Engineer: The binder covers a largely nonpolar surface on the YcgL domain-containing protein AN394_02544, running from a helix across a strand to a proline-rich loop.

The target sequence is: MLTAVYKSIKKADTYLFVEKRDDFSRVPEPLLETFGQPKYVMMINLASREKLGVADLDAVKQALIDQGFYLQLPPPEENLLTQFKKDKGVESD

The starting minibinder, 88 residues long, is: AERRRVLRRLRRALARYMRRLGYPGMAPIASNYFGAAEVNDAYSDAQLANVTDLFFLFLIYASKDPAERRELRRLKRYFSRWLRRRAA

Computed backbone of the complex, before any changes:
Amino acid sequence: MLTAVYKSIKKADTYLFVEKRDDFSRVPEPLLETFGQPKYVMMINLASREKLGVADLDAVKQALIDQGFYLQLPPPEENLLTQFKKDKGVESD
Amino acid sequence: AERRRVLRRLRRALARYMRRLGYPGMAPIASNYFGAAEVNDAYSDAQLANVTDLFFLFLIYASKDPAERRELRRLKRYFSRWLRRRAA
């Protein structure tokens, strides 16, 4: 299953997955308005992957089948990084 | 306790509006994201405020009723300001 990945220029760390490159016909128009102009990143083959970064691979496949797109929202910040900042005694701004 | 309660109200409101406005596929996207944030403090309040803005702007653009759009703008301001005050 080949999937086209696009990055939002308006919303940080937000990505849009569609089944066919440059085909946003199944993406809700209000979502495209909030996402902004999609910036192409890559094509990926979901059938040949076991993992997809922070995304649940099965959830991505199912969303593409059911509705023709998948929206990847920003992942949580690293717990160790948060603790590291606290441990350095970061001065208040 | 207060953060969890506010995020629960937020995800329920988003999901309700998404279904009411004819976008049931968007409802689990919002509810799953904020549901995870309810129990995981690694989602920063500033990050959550930005995602809150995204979902309410989606709903405002989708709505064709001026009274509903005013209410959605009010809810957006309420939740985003609450989150940003905590981030400060």
């Amino acid at each position: 299953m080949l999937t086209a990945v696009y990055k939002s220029i308006k919303k940080a760390d937000t990505y849009l997955f569609v089944e066919k490159r440059d085909d946003f016909s199944r993406v809700p128009e209000p979502l495209l308005e909030t996402f902004g102009q999609p910036k192409y990143v890559m094509m990926i083959n979901l059938a040949s992957r076991e993992k997809l970064g922070v995304a649940d691979l099965d959830a991505v496949k199912q969303a593409l089948i059911d509705q023709g797109f998948y929206l990847q929202l920003p992942p949580p910040e690293e717990n160790l990084l948060t603790q590291f900042k606290k441990d350095k005694g970061v001065e208040s701004d | 306790a207060e953060r969890r309660r506010v995020l629960r109200r937020l995800r329920r409101a988003l999901a309700r509006y998404m279904r009411r406005l004819g976008y049931p596929g968007m409802a689990p996207i919002a509810s799953n994201y904020f549901g995870a944030a309810e129990v995981n403090d690694a989602y920063s309040d500033a990050q959550l405020a930005n995602v809150t803005d995204l979902f309410f702007l989606f709903l405002i653009y989708a709505s064709k009723d001026p009274a509903e759009r005013r209410e959605l703008r009010r809810l957006k301001r309420y939740f985003s300001r609450w989150l940003r005050r905590r981030a400060a």

Analyst: Every structure and binding outcome discussed here is a computational prediction, not a measurement.

Engineer: The first trial is A1S. Does this variant bind more tightly than the starting design?

Analyst: Yes, it is predicted to, and it becomes the parent sequence, the base for further mutations. Neither alanine nor serine at the binder's N-terminus makes steady target contact. Elsewhere, binder Tyr33 gains packing against target Pro74, and binder Phe58 gains a backbone hydrogen bond to target Thr34, but their link to the mutation is unclear.

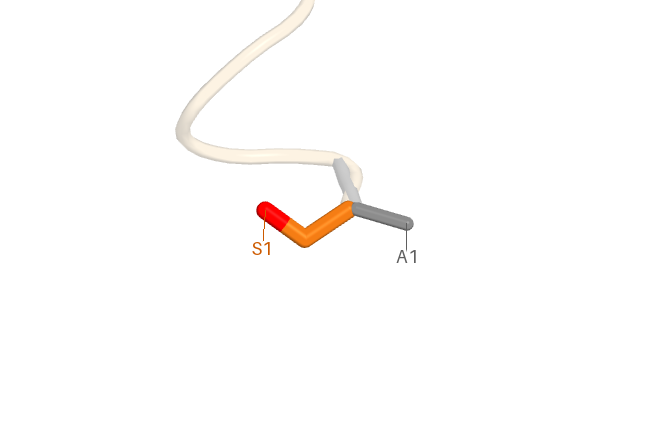
A1S, with the old side chain gray and the new one orange; target residues, blue in close-ups, are too distant to appear here. Only one of the repeated predictions is pictured each time, with dashes for its possible hydrogen bonds; the text counts only contacts that most of the models share.

Engineer: Is D41P with A88Q a gain or a loss for binding?

Analyst: A predicted gain, and both join the parent sequence. Neither loop position touches the target steadily before or after, so contacts don't explain it, and neither mutation can take the credit alone.

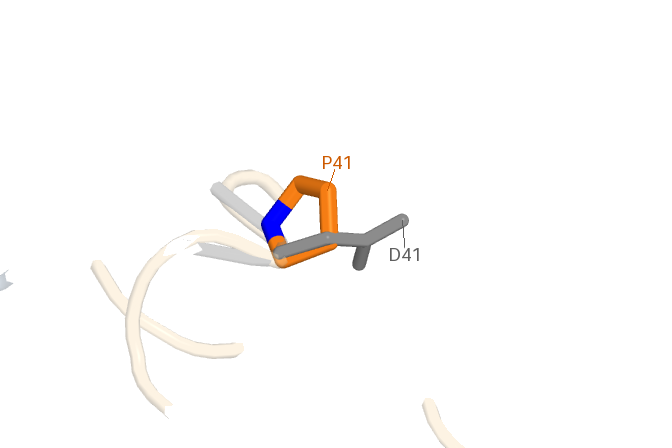
D41P, with no target residue near enough to draw.

Engineer: Would Y33M tighten or loosen the grip?

Analyst: Loosen it greatly, by prediction. The binder's Tyr33, in helix 2, lies against target Leu73 and Pro74 and hydrogen-bonds to the Pro74 backbone. Methionine offers neither ring nor hydroxyl, which may be why no reliable binding arrangement emerges.

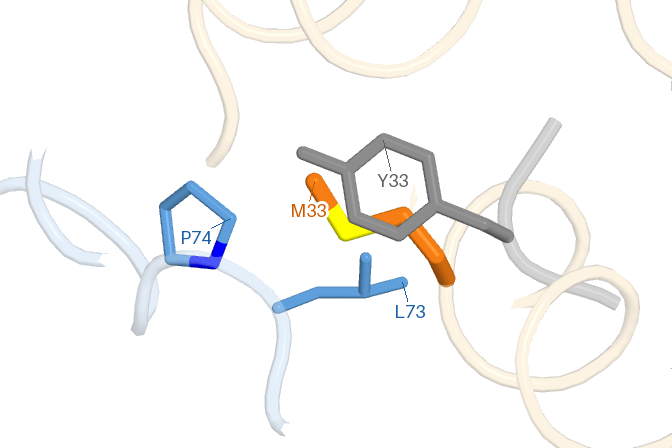
Y33M beside target Leu73 and Pro74.

Engineer: With V51S, would the binder hold on more firmly?

Analyst: No, far less firmly in the model, which cannot place it with confidence. Val51, in binder helix 3, also rests against target Leu73 and Pro74. A small polar serine probably covers that greasy patch poorly.

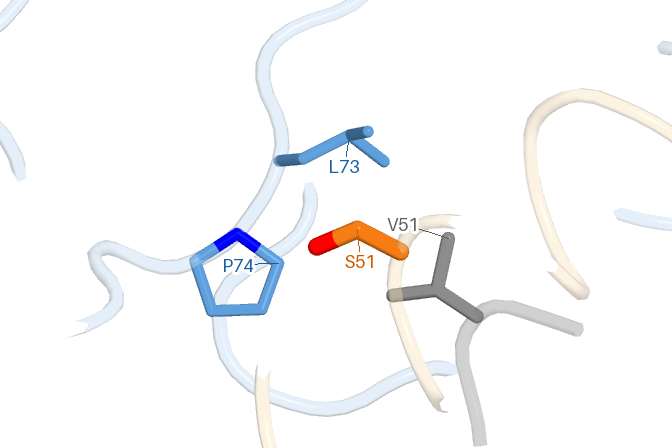
V51S beside target Leu73 and Pro74.

Engineer: Does the variant with M26I and Y33F bind more tightly than the parent sequence?

Analyst: No, predicted binding is far weaker, and the pose is uncertain. Binder Met26, in helix 2, normally meets target Leu31 and Phe69, where branched isoleucine may fit badly. Phenylalanine keeps the ring at 33 but lacks the hydrogen-bonding hydroxyl. Either change could be responsible.

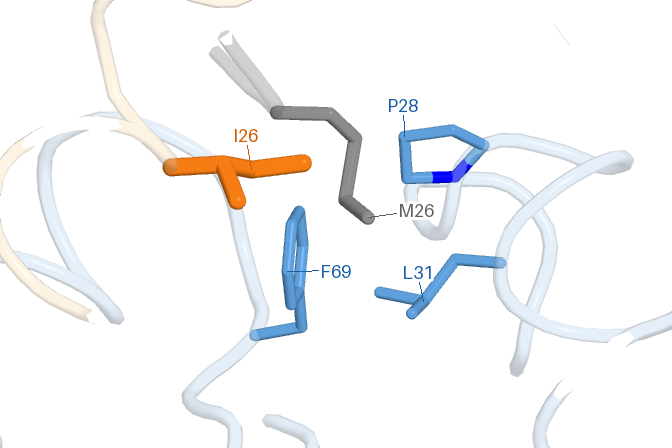
M26I with target Pro28, Leu31 and Phe69.

Engineer: Is Y61K a gain or a loss?

Analyst: A computed gain, so it enters the parent sequence. Lysine in binder helix 3 touches target Pro30, Glu33 and Thr34, as tyrosine does. Its long carbon chain plausibly preserves the packing while bringing positive charge near Glu33, although no salt bridge appears.

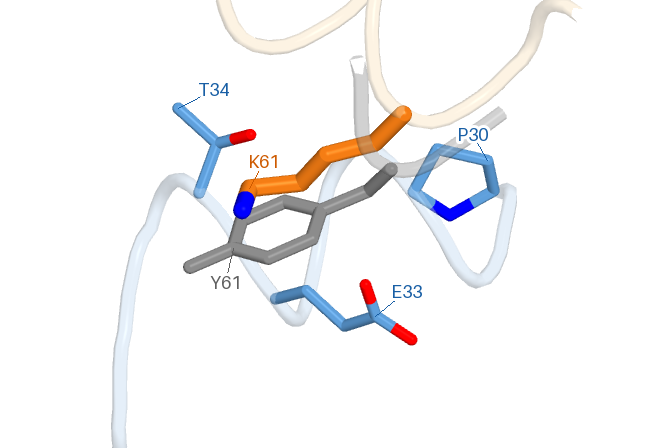
Y61K with target Pro30, Glu33 and Thr34.

Engineer: Would M26L with Q47Y tighten or loosen the grip?

Analyst: Loosen it sharply, the prediction says, leaving no trustworthy pose. Binder Gln47, in helix 3, hydrogen-bonds to the backbone of target Pro74 and Pro75, and bulky tyrosine probably cannot match that geometry. Leucine also reshapes the side chain facing target Leu31 and Phe69, so the cause stays open.

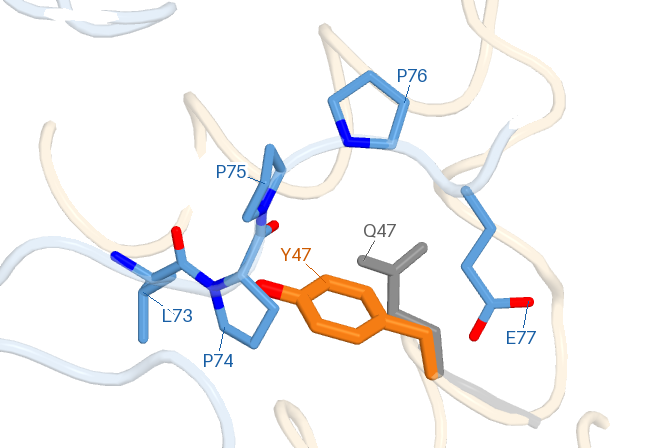
Q47Y laid onto the earlier design's pose, beside target Leu73 through Glu77.

Engineer: Would the binder hold on more firmly with A62Y?

Analyst: No, its modelled hold is far weaker. This helix 3 position touches target Pro30 with either residue. Binder Lys61 gains a salt bridge to target Glu33, but binder Gln47 loses its packing on target Pro74. The large ring may shift a binder that alanine lets sit close.

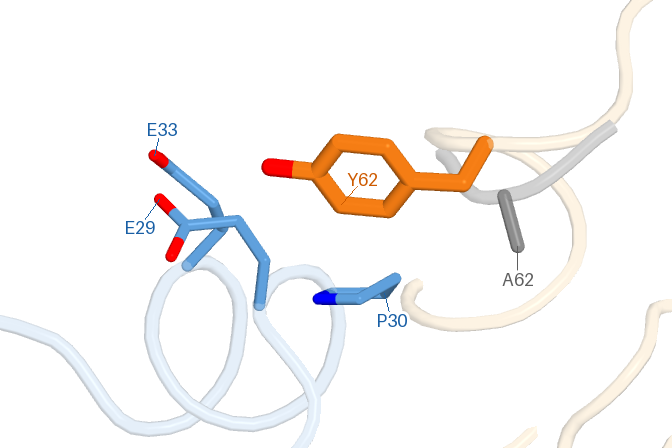
A62Y with the old binder laid onto the new pose, near target Glu29, Pro30 and Glu33.

Engineer: Does pairing N40Q with Y43L give tighter binding?

Analyst: No, much weaker binding is predicted. In the binder's loop, Asn40 only grazes target Pro76, and glutamine makes no lasting contact. Leu43 still meets Pro76, as Tyr43 does, and adds target Pro75. However, binder Ala42 and Ser44 lose their hydrogen bonds to target Glu77, suggesting that the pair unsettles the loop.

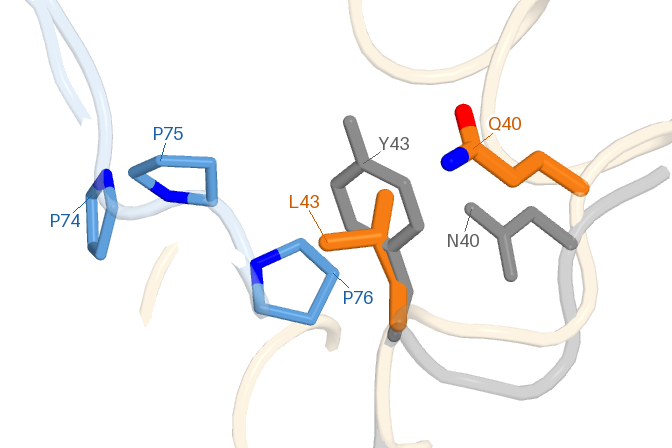
Y43L and N40Q with target Pro74, Pro75 and Pro76.

Engineer: Is L54R with A62Q a gain or a loss?

Analyst: A large predicted loss, with no dependable pose. Binder Leu54, in helix 3, lies against target Lys11, so arginine could bring like charges together. Glutamine at 62 could crowd target Pro30. This trial cannot separate the two.

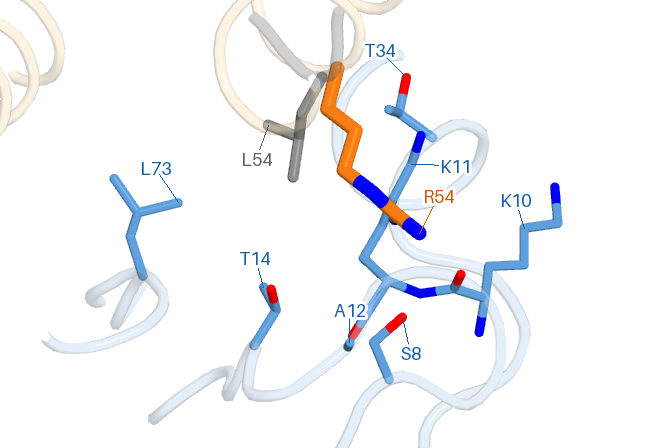
L54R laid onto the earlier design's pose, near target residues including Lys10, Lys11 and Thr34.

Engineer: Would Y43F tighten or loosen the grip?

Analyst: Likely neither; predicted binding is about level, and the parent sequence keeps tyrosine. Phenylalanine retains the contact with target Pro76 and also reaches target Val54. The hydroxyl seems dispensable at this loop position.

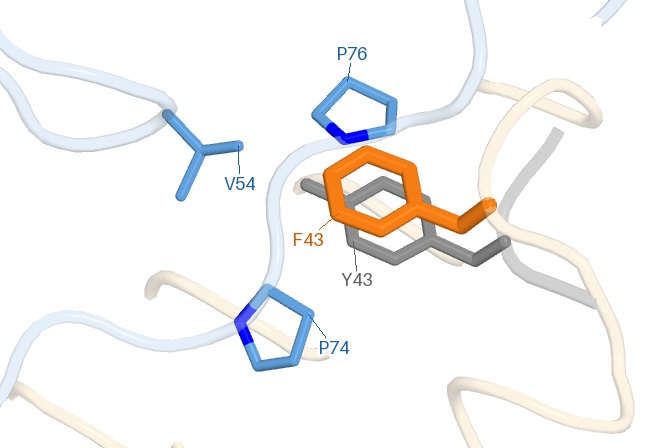
Y43F with target Val54, Pro74 and Pro76.

Engineer: With M26Q and F55L, would the hold be firmer?

Analyst: No, it is expected to be far weaker. Binder Gln26 keeps contact with target Phe69 and hydrogen-bonds to target Gln67, but loses target Leu31. In binder helix 3, Leu55 still touches target Leu73, with a smaller side chain than phenylalanine. Together they probably give up more nonpolar packing than a hydrogen bond repays.

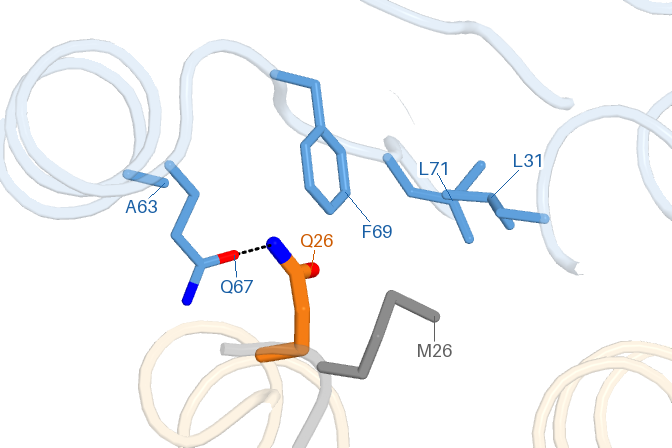
M26Q with target residues including Leu31, Gln67 and Phe69.

Engineer: Does the variant with Q47S and F58S bind more tightly?

Analyst: No, far less tightly, as computed. Binder Ser47 still touches target Pro74 but loses glutamine's hydrogen bonds to the target backbone. Further along helix 3, Phe58 covers target Pro30 and Leu31; serine gives up Leu31 while hydrogen-bonding to target Thr34. Either serine, or both, may simply be too short.

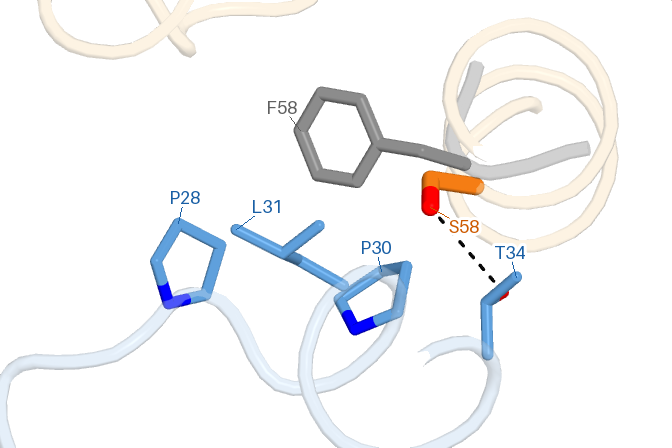
F58S with target Pro28, Pro30, Leu31 and Thr34.

Engineer: Is Y33V a gain or a loss?

Analyst: A heavy loss in the prediction. Valine reaches target Leu73 but neither touches nor hydrogen-bonds to Pro74, and the binder loop's bonds to target Glu77 disappear. As with methionine, being nonpolar seems insufficient here.

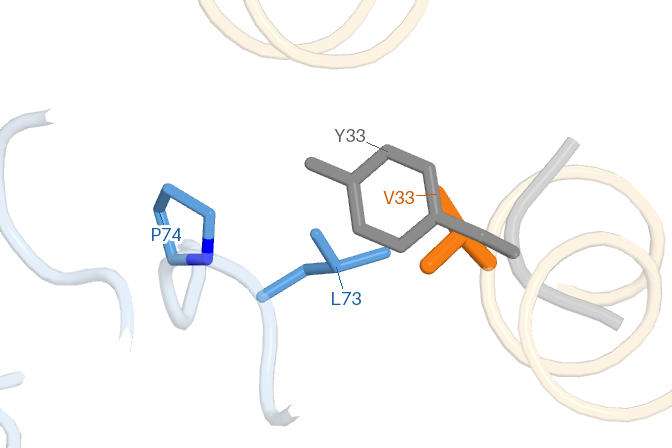
Y33V beside target Leu73 and Pro74.

Engineer: Would K61R tighten or loosen the grip?

Analyst: Neither, according to the model, so lysine stays. Arginine lies against target Pro30 and Glu33 and hydrogen-bonds to Thr34, but its charge approaches target Lys10. Those effects may cancel.

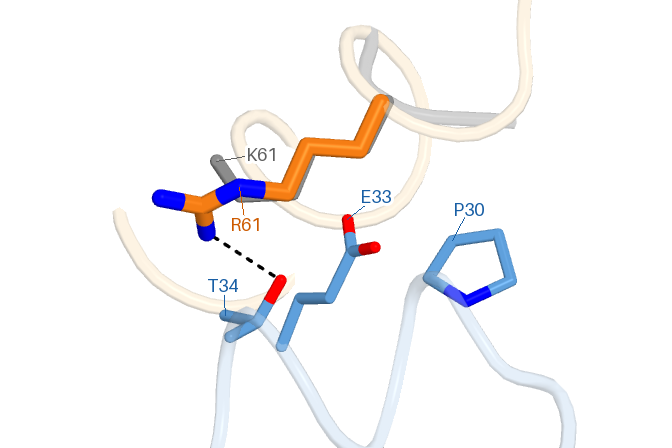
K61R with target Pro30, Glu33 and Thr34.

Engineer: Would Y43S make the binder hold on more firmly?

Analyst: No, less firmly, by prediction. Serine only brushes target Pro76. Binder Ser44 gains a backbone hydrogen bond to that proline, but the loop's bonds to target Glu77 are lost. An aromatic ring at 43 may help keep this loop aligned.

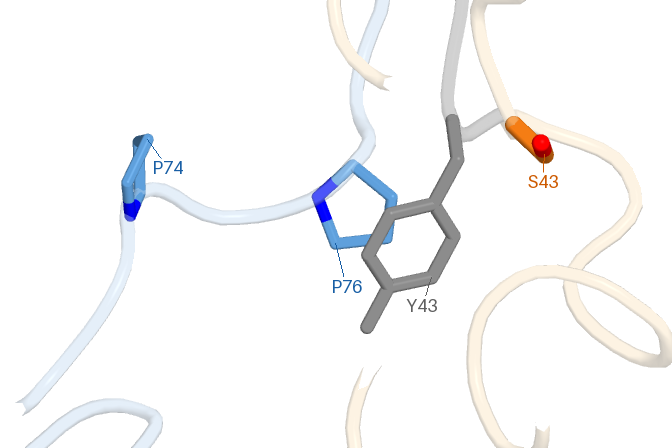
Y43S with target Pro74 and Pro76.

Engineer: Which design ranks best overall?

Analyst: The one carrying A1S, D41P, Y61K and A88Q. It is predicted to bind far better than the start, with a confidently modelled interface.

Its sequence is: SERRRVLRRLRRALARYMRRLGYPGMAPIASNYFGAAEVNPAYSDAQLANVTDLFFLFLIKASKDPAERRELRRLKRYFSRWLRRRAQ

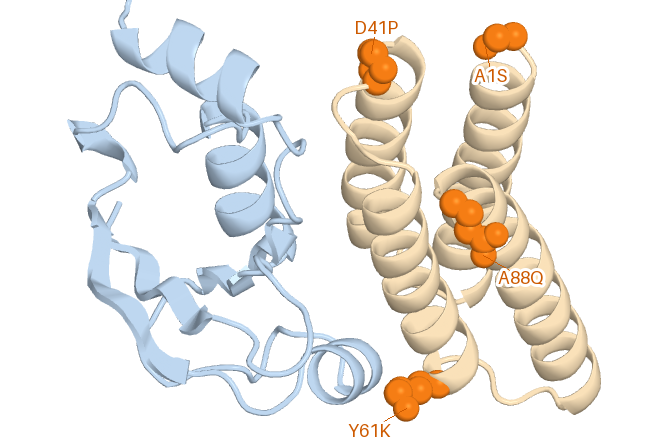
The whole final complex, with the target pale blue, the binder pale orange and side chains that differ from the start as orange spheres.

Engineer: What does this target want from a binder?

Analyst: The predictions favor tyrosine at binder position 33 and nonpolar valine at 51, both against target Leu73 and Pro74. They also favor an aromatic ring at 43 against target Pro76, a small residue at 62 against target Pro30, and a long, positive side chain at 61 near target Glu33.

With less certainty, because they change only in pairs, they support keeping binder Gln47 for hydrogen bonds to the target backbone, and binder Met26, Leu54, Phe55 and Phe58 for nonpolar packing. They argue against shrinking those packing residues or making them polar, adding bulk at 62, or disturbing the loop's hydrogen bonds to target Glu77.